The target was a DUF2383 domain-containing protein from Gemmatimonadota: MTSAVQDVKSRIDAIEQSYEFFLAYAAQGLTTDEGAKSGADLRDFLAKMEGALDGLAEAVEEAVGPAEPEAPWREMVDVVRADAGAALAAIRLVSAQAGVSSRLIDNLNANIHLRALLTDLFLVDELVG

The starting binder was an antibody Fv, numbered sequentially along each chain: VH: QVQLQESGPGLVKPSETLSLTCTVSGFSVSYRLWHWVRQAPGKGLEWLGVIYPDIGTDYNTPFTSRLTISVDTSKNQFSLKLSSVTAADTAVYYCARQGFLSLDHWGQGTLVTVSS VL: EIVLTQSPDFQSVTPKEKVTITCRASQSVGDDLHWYQQKPDQSPKLLIKHASLLLSGIPSRFSGSGSGTDFTLTINSLEAEDAATYYCQQSEGVKLTFGQGTKLEIK

In silico complex, binder last:
Amino acid sequence: MTSAVQDVKSRIDAIEQSYEFFLAYAAQGLTTDEGAKSGADLRDFLAKMEGALDGLAEAVEEAVGPAEPEAPWREMVDVVRADAGAALAAIRLVSAQAGVSSRLIDNLNANIHLRALLTDLFLVDELVG
Amino acid sequence: QVQLQESGPGLVKPSETLSLTCTVSGFSVSYRLWHWVRQAPGKGLEWLGVIYPDIGTDYNTPFTSRLTISVDTSKNQFSLKLSSVTAADTAVYYCARQGFLSLDHWGQGTLVTVSS
Amino acid sequence: EIVLTQSPDFQSVTPKEKVTITCRASQSVGDDLHWYQQKPDQSPKLLIKHASLLLSGIPSRFSGSGSGTDFTLTINSLEAEDAATYYCQQSEGVKLTFGQGTKLEIK
């Protein structure tokens, strides 16, 4: 496994971990993250998700190969770039809020842009490497 | 590379506590969703609960009063305790890892028989 | 609670036949529906995730389709080794549920 493939796998793992934490947080019924047991962890996972999404398409492109990627992979990289950008916008908006309720995270979890990105990564994770 | 293995007593007396441990190798137990699932002889799969290490747990509704799932990150293990067992709790017990919402790695399963 | 109902419960089939198993959810699960194969005395094995994504190493004769409440697992040319029980599982929320299972036997 090349270091480029390892970087993609690590980013996908971070996205998966963050999303699964968001599911747990949404189930807690909190009105704010401030003062909550899991609130500091929520902010850490929002940051982890943002870090993993930023530059994701470029990481996938590098992992596919040192030469020109095949046309289907090139198209998939473009899809990942668009979906990661849209998902990042949603994550950054939530992160910018002074208080982040379980309800807000539940809405983030259902956000179509975030879900589209996850679906892309289900496929990429199976094929890269 | 990721492997899960259940361990614990195969025979438990009625009214006592069933206790199992899942040992995880090739992957850290931290910050993941870890599940227990059981299967009574000749029956289907029944989800018992999930743990988010150092965050919380969720249990299938019928088990909320009897089930405790816990984690020991220093040993890379998570565990199940089911109190006040009856013959209806006789089953093969599996531990499993969640990956992108599906259960992508399973232990081999361990049969626990509840009998006098 | 989301209830998953599989059909049929049991089917005896001849090799090379096409087999279709259905899973119906009591409410929409989007595409968060996964399929498992369990052979006698073995742990369940993930075959298909997110309704239609075939895992690496699973034979291409397996396919999945559907979204929302109605899902289908198809085996296009049944092999003897496909004799097993098949389960659907939903993950729309944090609490998981499984279908009751479909047992396939080979004649």

Every structure and binding outcome here was computed rather than measured.

The first trial, heavy-chain Leu33Phe, gave a variant predicted to associate far less readily than the start. In CDR-H1, leucine had rested against target Glu20. With phenylalanine, the complex could not be modelled reliably, so poor fit of the larger ring remained only a guess.

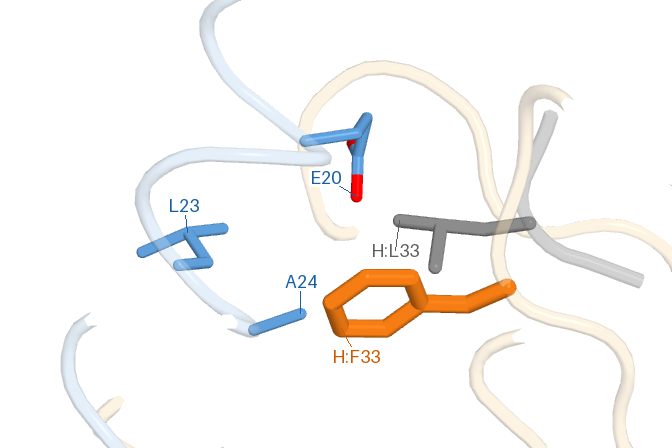
Heavy-chain Leu33Phe, with the old side chain gray, the new one orange, and target Glu20, Leu23 and Ala24 blue. In every panel, a dashed line is a polar contact in that particular model; some don't hold up in repeat predictions, and the text doesn't count them.

With heavy-chain Tyr52Phe + Phe100Trp, predicted recognition improved greatly. In CDR-H2, position 52 lost its hydroxyl and extended its packing from target Ala24 to Glu20 and Phe21. In CDR-H3, tryptophan kept phenylalanine's contacts with target Ile12, Glu16 and Phe122, reached Leu118 and hydrogen-bonded to Asp125. Both rings plausibly fitted the helical surface better, though their contributions were not separated. This became the working design.

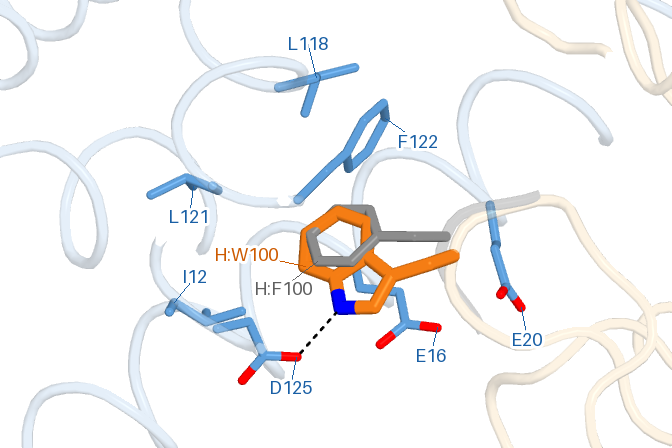
Heavy-chain Phe100Trp among target Ile12, Glu16, Leu118, Phe122 and Asp125.

Heavy-chain Tyr31Asn + Leu33Phe + Trp100Phe was predicted to bind far less tightly than the working design. Position 31, in CDR-H1, traded packing against target Gln17 and Phe45 for a backbone hydrogen bond to Gln17. Position 33 lost its backbone bond to target Glu20, and position 100 its bond to Asp125. No single substitution could take the blame.

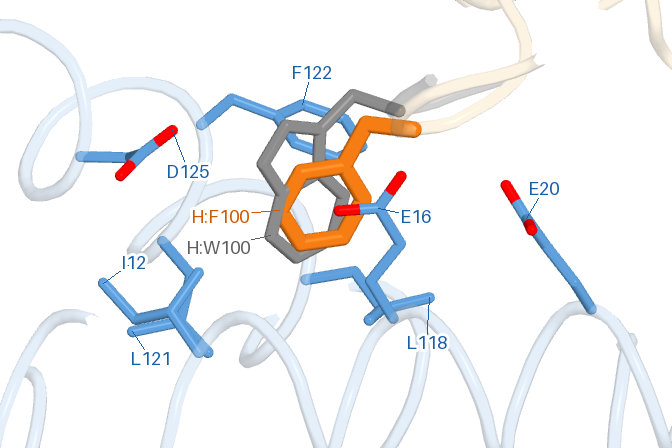
Heavy-chain Trp100Phe beside target Glu16, Glu20, Phe122 and Asp125.

Once heavy-chain Phe52Met + light-chain Ser56His was introduced, the Fv became a much weaker binder in the prediction. Methionine kept target Ala24 but lost Glu20 and Phe21, suggesting that a flexible chain replaced a flat ring poorly. In CDR-L2, histidine retained only the backbone part of serine's hydrogen bonding to target Glu126.

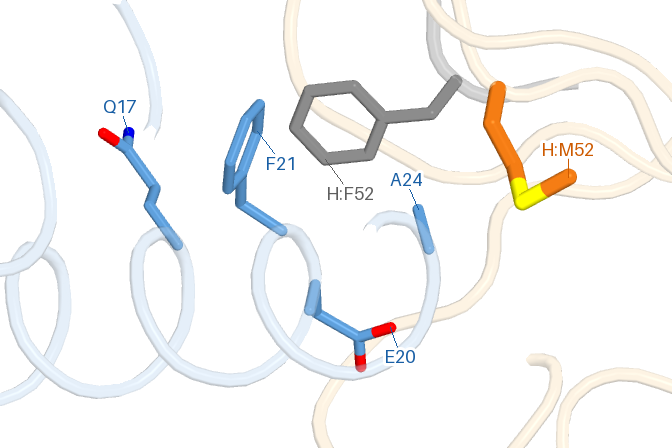
Heavy-chain Phe52Met with target Glu20, Phe21 and Ala24.

For heavy-chain Trp100Tyr, the computed call was that binding went sharply down. Tyrosine still lay against target Ile12, Glu16 and Phe122, but lost Leu118 and the hydrogen bonds to Glu16 and Asp125. This lone substitution suggested that the indole's reach and bonding geometry mattered.

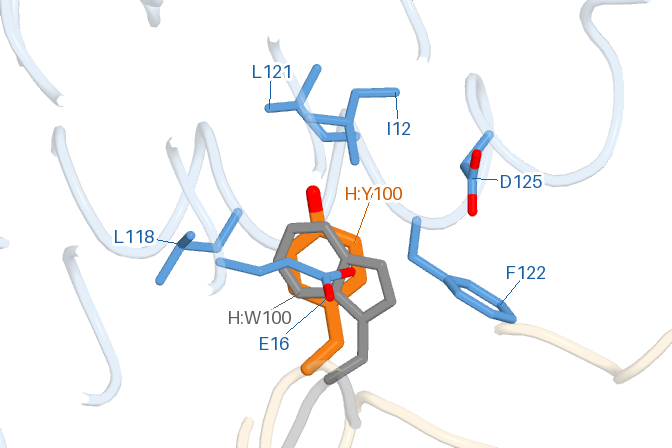
Heavy-chain Trp100Tyr among target Ile12, Leu118, Phe122 and Asp125.

Heavy-chain Leu33Phe + Trp100Phe greatly weakened predicted binding. Position 33 shifted from target Glu20 to Ala24, while position 100 gave up Leu118 and Asp125. So the earlier triple's substitution at 31 was not needed for a large loss.

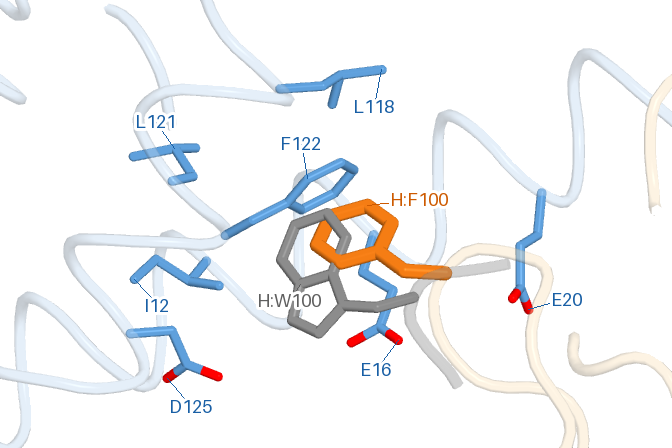
Heavy-chain Trp100Phe with target Glu16, Leu118, Phe122 and Asp125.

The heavy-chain Leu101Lys variant was expected to associate much less readily. In CDR-H3, lysine kept leucine's contact with target Tyr19 and added Leu23, but brought a positive charge close to target Arg115. Repulsion probably outweighed the extra packing.

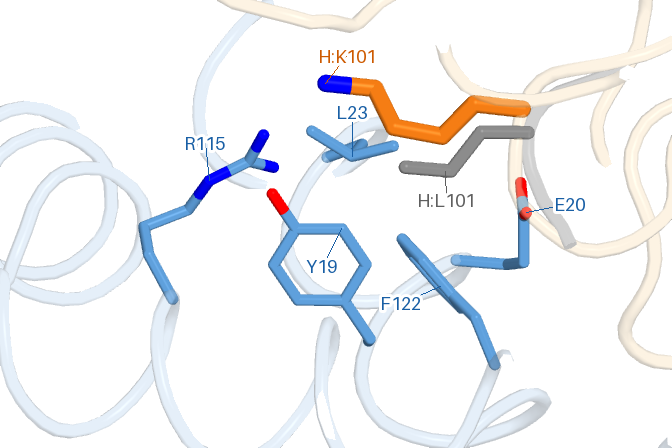
Heavy-chain Leu101Lys beside target Tyr19, Leu23 and Arg115.

With heavy-chain Pro53Lys, predicted recognition roughly equalled that of the working design. This CDR-H2 proline had made no lasting contact, whereas lysine formed a salt bridge to target Asp41. Perhaps the cost of stripping water from the charges cancelled the attraction. Proline stayed.

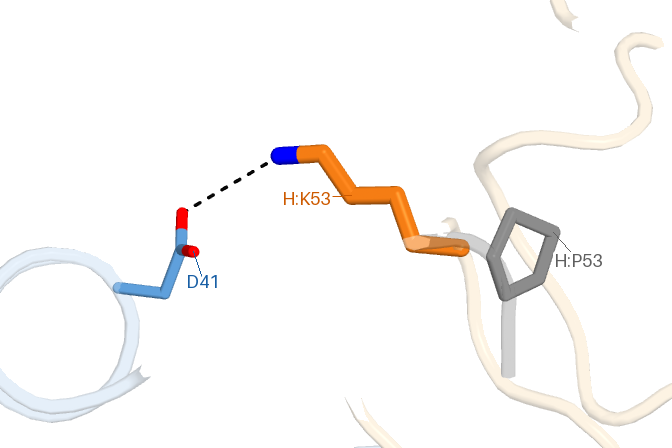
Heavy-chain Pro53Lys with target Asp41.

Heavy-chain Trp100Tyr + light-chain Leu55Val + light-chain Ser56Lys was modelled as binding less tightly. Tyrosine lost target Ile12, Leu118 and tryptophan's hydrogen bonds. In CDR-L2, position 55 lost a glancing contact with target Glu126, and lysine merely brushed that glutamate where serine had hydrogen-bonded. Opposite charges did not guarantee a salt bridge.

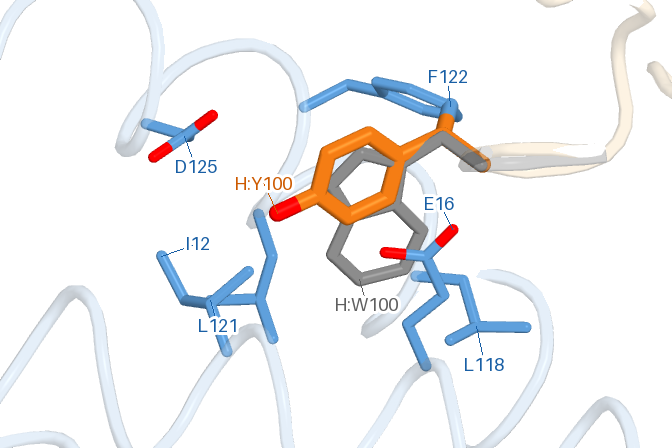
Heavy-chain Trp100Tyr beside target Ile12, Glu16, Leu118 and Phe122.

Once heavy-chain Leu33His + light-chain Asp31Trp went in, the Fv became a far weaker predicted binder. Histidine stayed against target Glu20 without the backbone bond. In CDR-L1, tryptophan found no stable partner where aspartate had formed a salt bridge to target Arg115. Either loss could have mattered.

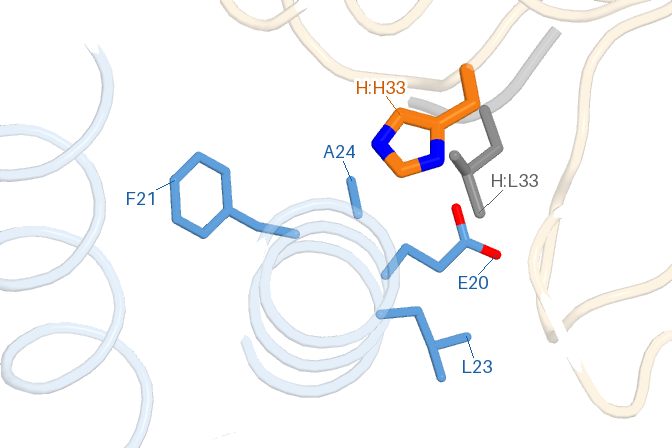
Heavy-chain Leu33His with target Glu20, Phe21, Leu23 and Ala24.

For heavy-chain Tyr31Asn alone, the call was that predicted binding went up. Asparagine packed against target Gln17 and Phe45 as tyrosine had, so its own contacts did not explain the gain. Heavy-chain Phe52 now also reached Phe45, perhaps helped by the smaller residue. The working design took up this substitution, which had earlier appeared in a losing combination.

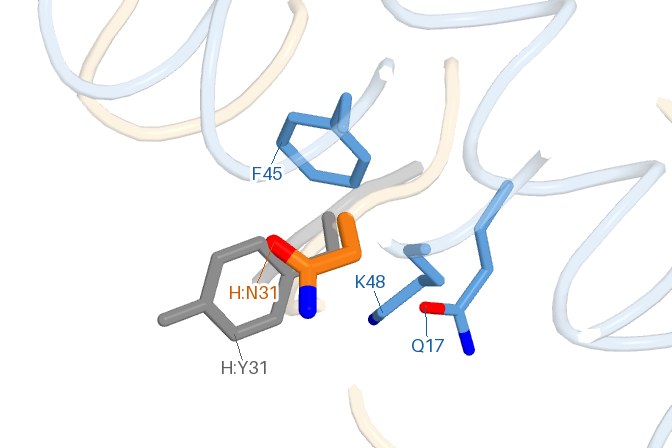
Heavy-chain Tyr31Asn beside target Gln17, Phe45 and Lys48.

Heavy-chain Pro53Asn + heavy-chain Gly99His + light-chain Lys95Arg strengthened predicted binding. In CDR-H3, glycine had only grazed target Glu16 and Glu20, while histidine hydrogen-bonded to Glu16. The other two positions made no persistent target contact before or after. The new bond to an acidic residue was a plausible cause, but was never isolated. All three substitutions were carried forward.

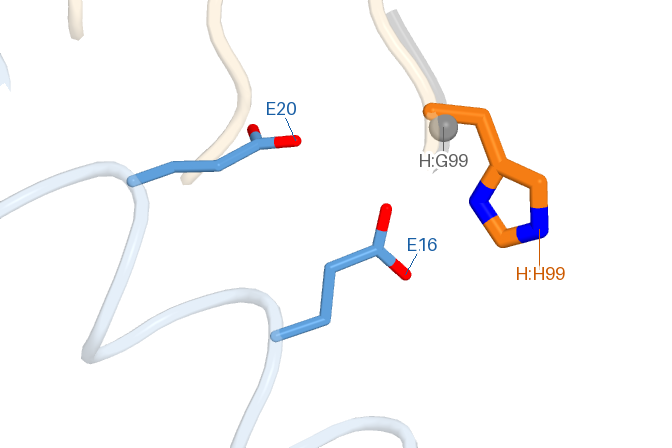
Heavy-chain Gly99His with target Glu16 and Glu20.

The heavy-chain Leu33Arg + Leu101Asp variant was predicted to associate far less readily. The leucines had lain against target Glu20 and Tyr19, respectively. Burying charges there might have been costly, but the modelled arrangement was too uncertain to supply an explanation.

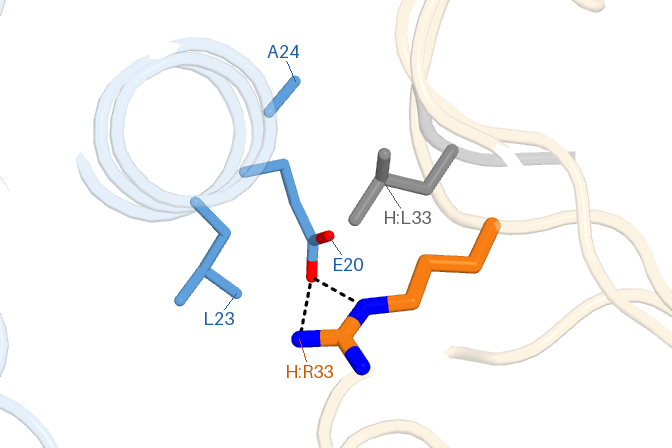
Heavy-chain Leu33Arg beside target Glu20, Leu23 and Ala24.

With heavy-chain Asn31Tyr + Phe52His, computed recognition was much poorer. The restored tyrosine only skimmed target Gln17 and lost Phe45. Histidine kept target Phe21 and picked up Ala24, but lost Glu20 and Phe45. Leaving Phe45 untouched from both positions may have contributed.

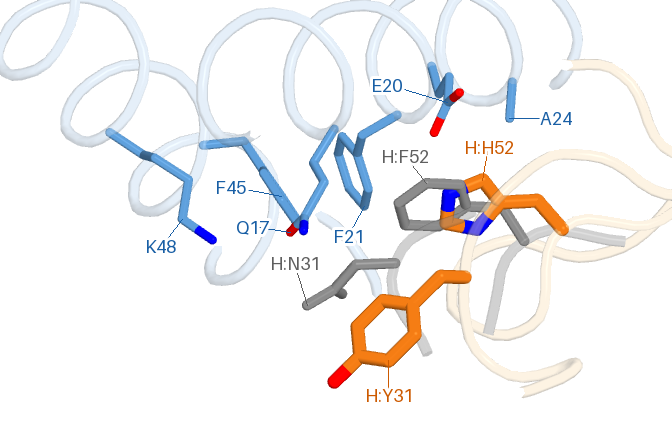
Heavy-chain Asn31Tyr + Phe52His among target Gln17, Glu20, Phe21, Ala24 and Phe45.

Heavy-chain Leu33Asn was expected to bind far less tightly. Asparagine still touched target Glu20, swapping the backbone hydrogen bond for a side-chain one. However, heavy-chain Asn31 lost its packing against target Gln17 and Phe45, and heavy-chain Phe52 lost Glu20. A polar partner for the glutamate apparently came at the expense of the surrounding fit.

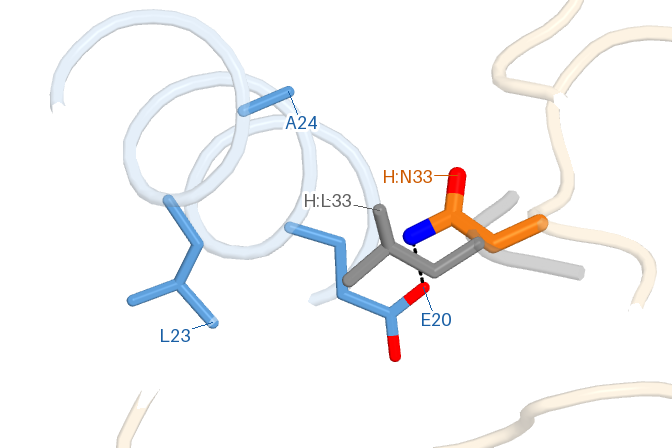
Heavy-chain Leu33Asn with target Glu20, Leu23 and Ala24.

The best design overall carried heavy-chain Tyr31Asn + Tyr52Phe + Pro53Asn + Gly99His + Phe100Trp and light-chain Lys95Arg. Its interface was confidently modelled, and it was predicted to bind far better than the start.

Its sequence was: VH: QVQLQESGPGLVKPSETLSLTCTVSGFSVSNRLWHWVRQAPGKGLEWLGVIFNDIGTDYNTPFTSRLTISVDTSKNQFSLKLSSVTAADTAVYYCARQHWLSLDHWGQGTLVTVSS VL: EIVLTQSPDFQSVTPKEKVTITCRASQSVGDDLHWYQQKPDQSPKLLIKHASLLLSGIPSRFSGSGSGTDFTLTINSLEAEDAATYYCQQSEGVRLTFGQGTKLEIK

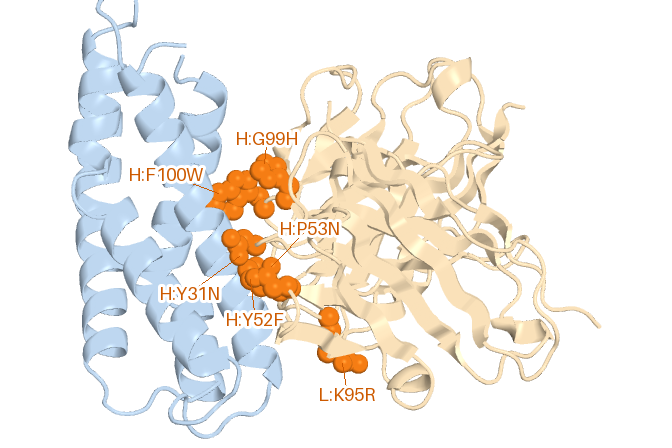
The final complex, with the target pale blue, the binder pale orange and side chains that differ from the start as orange spheres.

So what did this target want? The predictions favored tryptophan at heavy-chain 100, spanning target Ile12, Glu16, Leu118 and Phe122, and phenylalanine at heavy-chain 52, against target Glu20, Phe21 and Phe45. They favored asparagine over tyrosine at heavy-chain 31, and leucines at heavy-chain 33 and 101, against target Glu20 and Tyr19. Around that packing, the favored design paired heavy-chain Arg32 with target Asp13 and Glu16, and light-chain Asp32 with target Arg115, though neither was varied. A hydrogen-bonding histidine at heavy-chain 99 possibly helped.

The predictions argued against smaller rings at heavy-chain 100, aromatic or polar replacements at heavy-chain 33, and positive charge beside target Arg115. From combined substitutions only, they also cautioned against methionine or histidine at heavy-chain 52.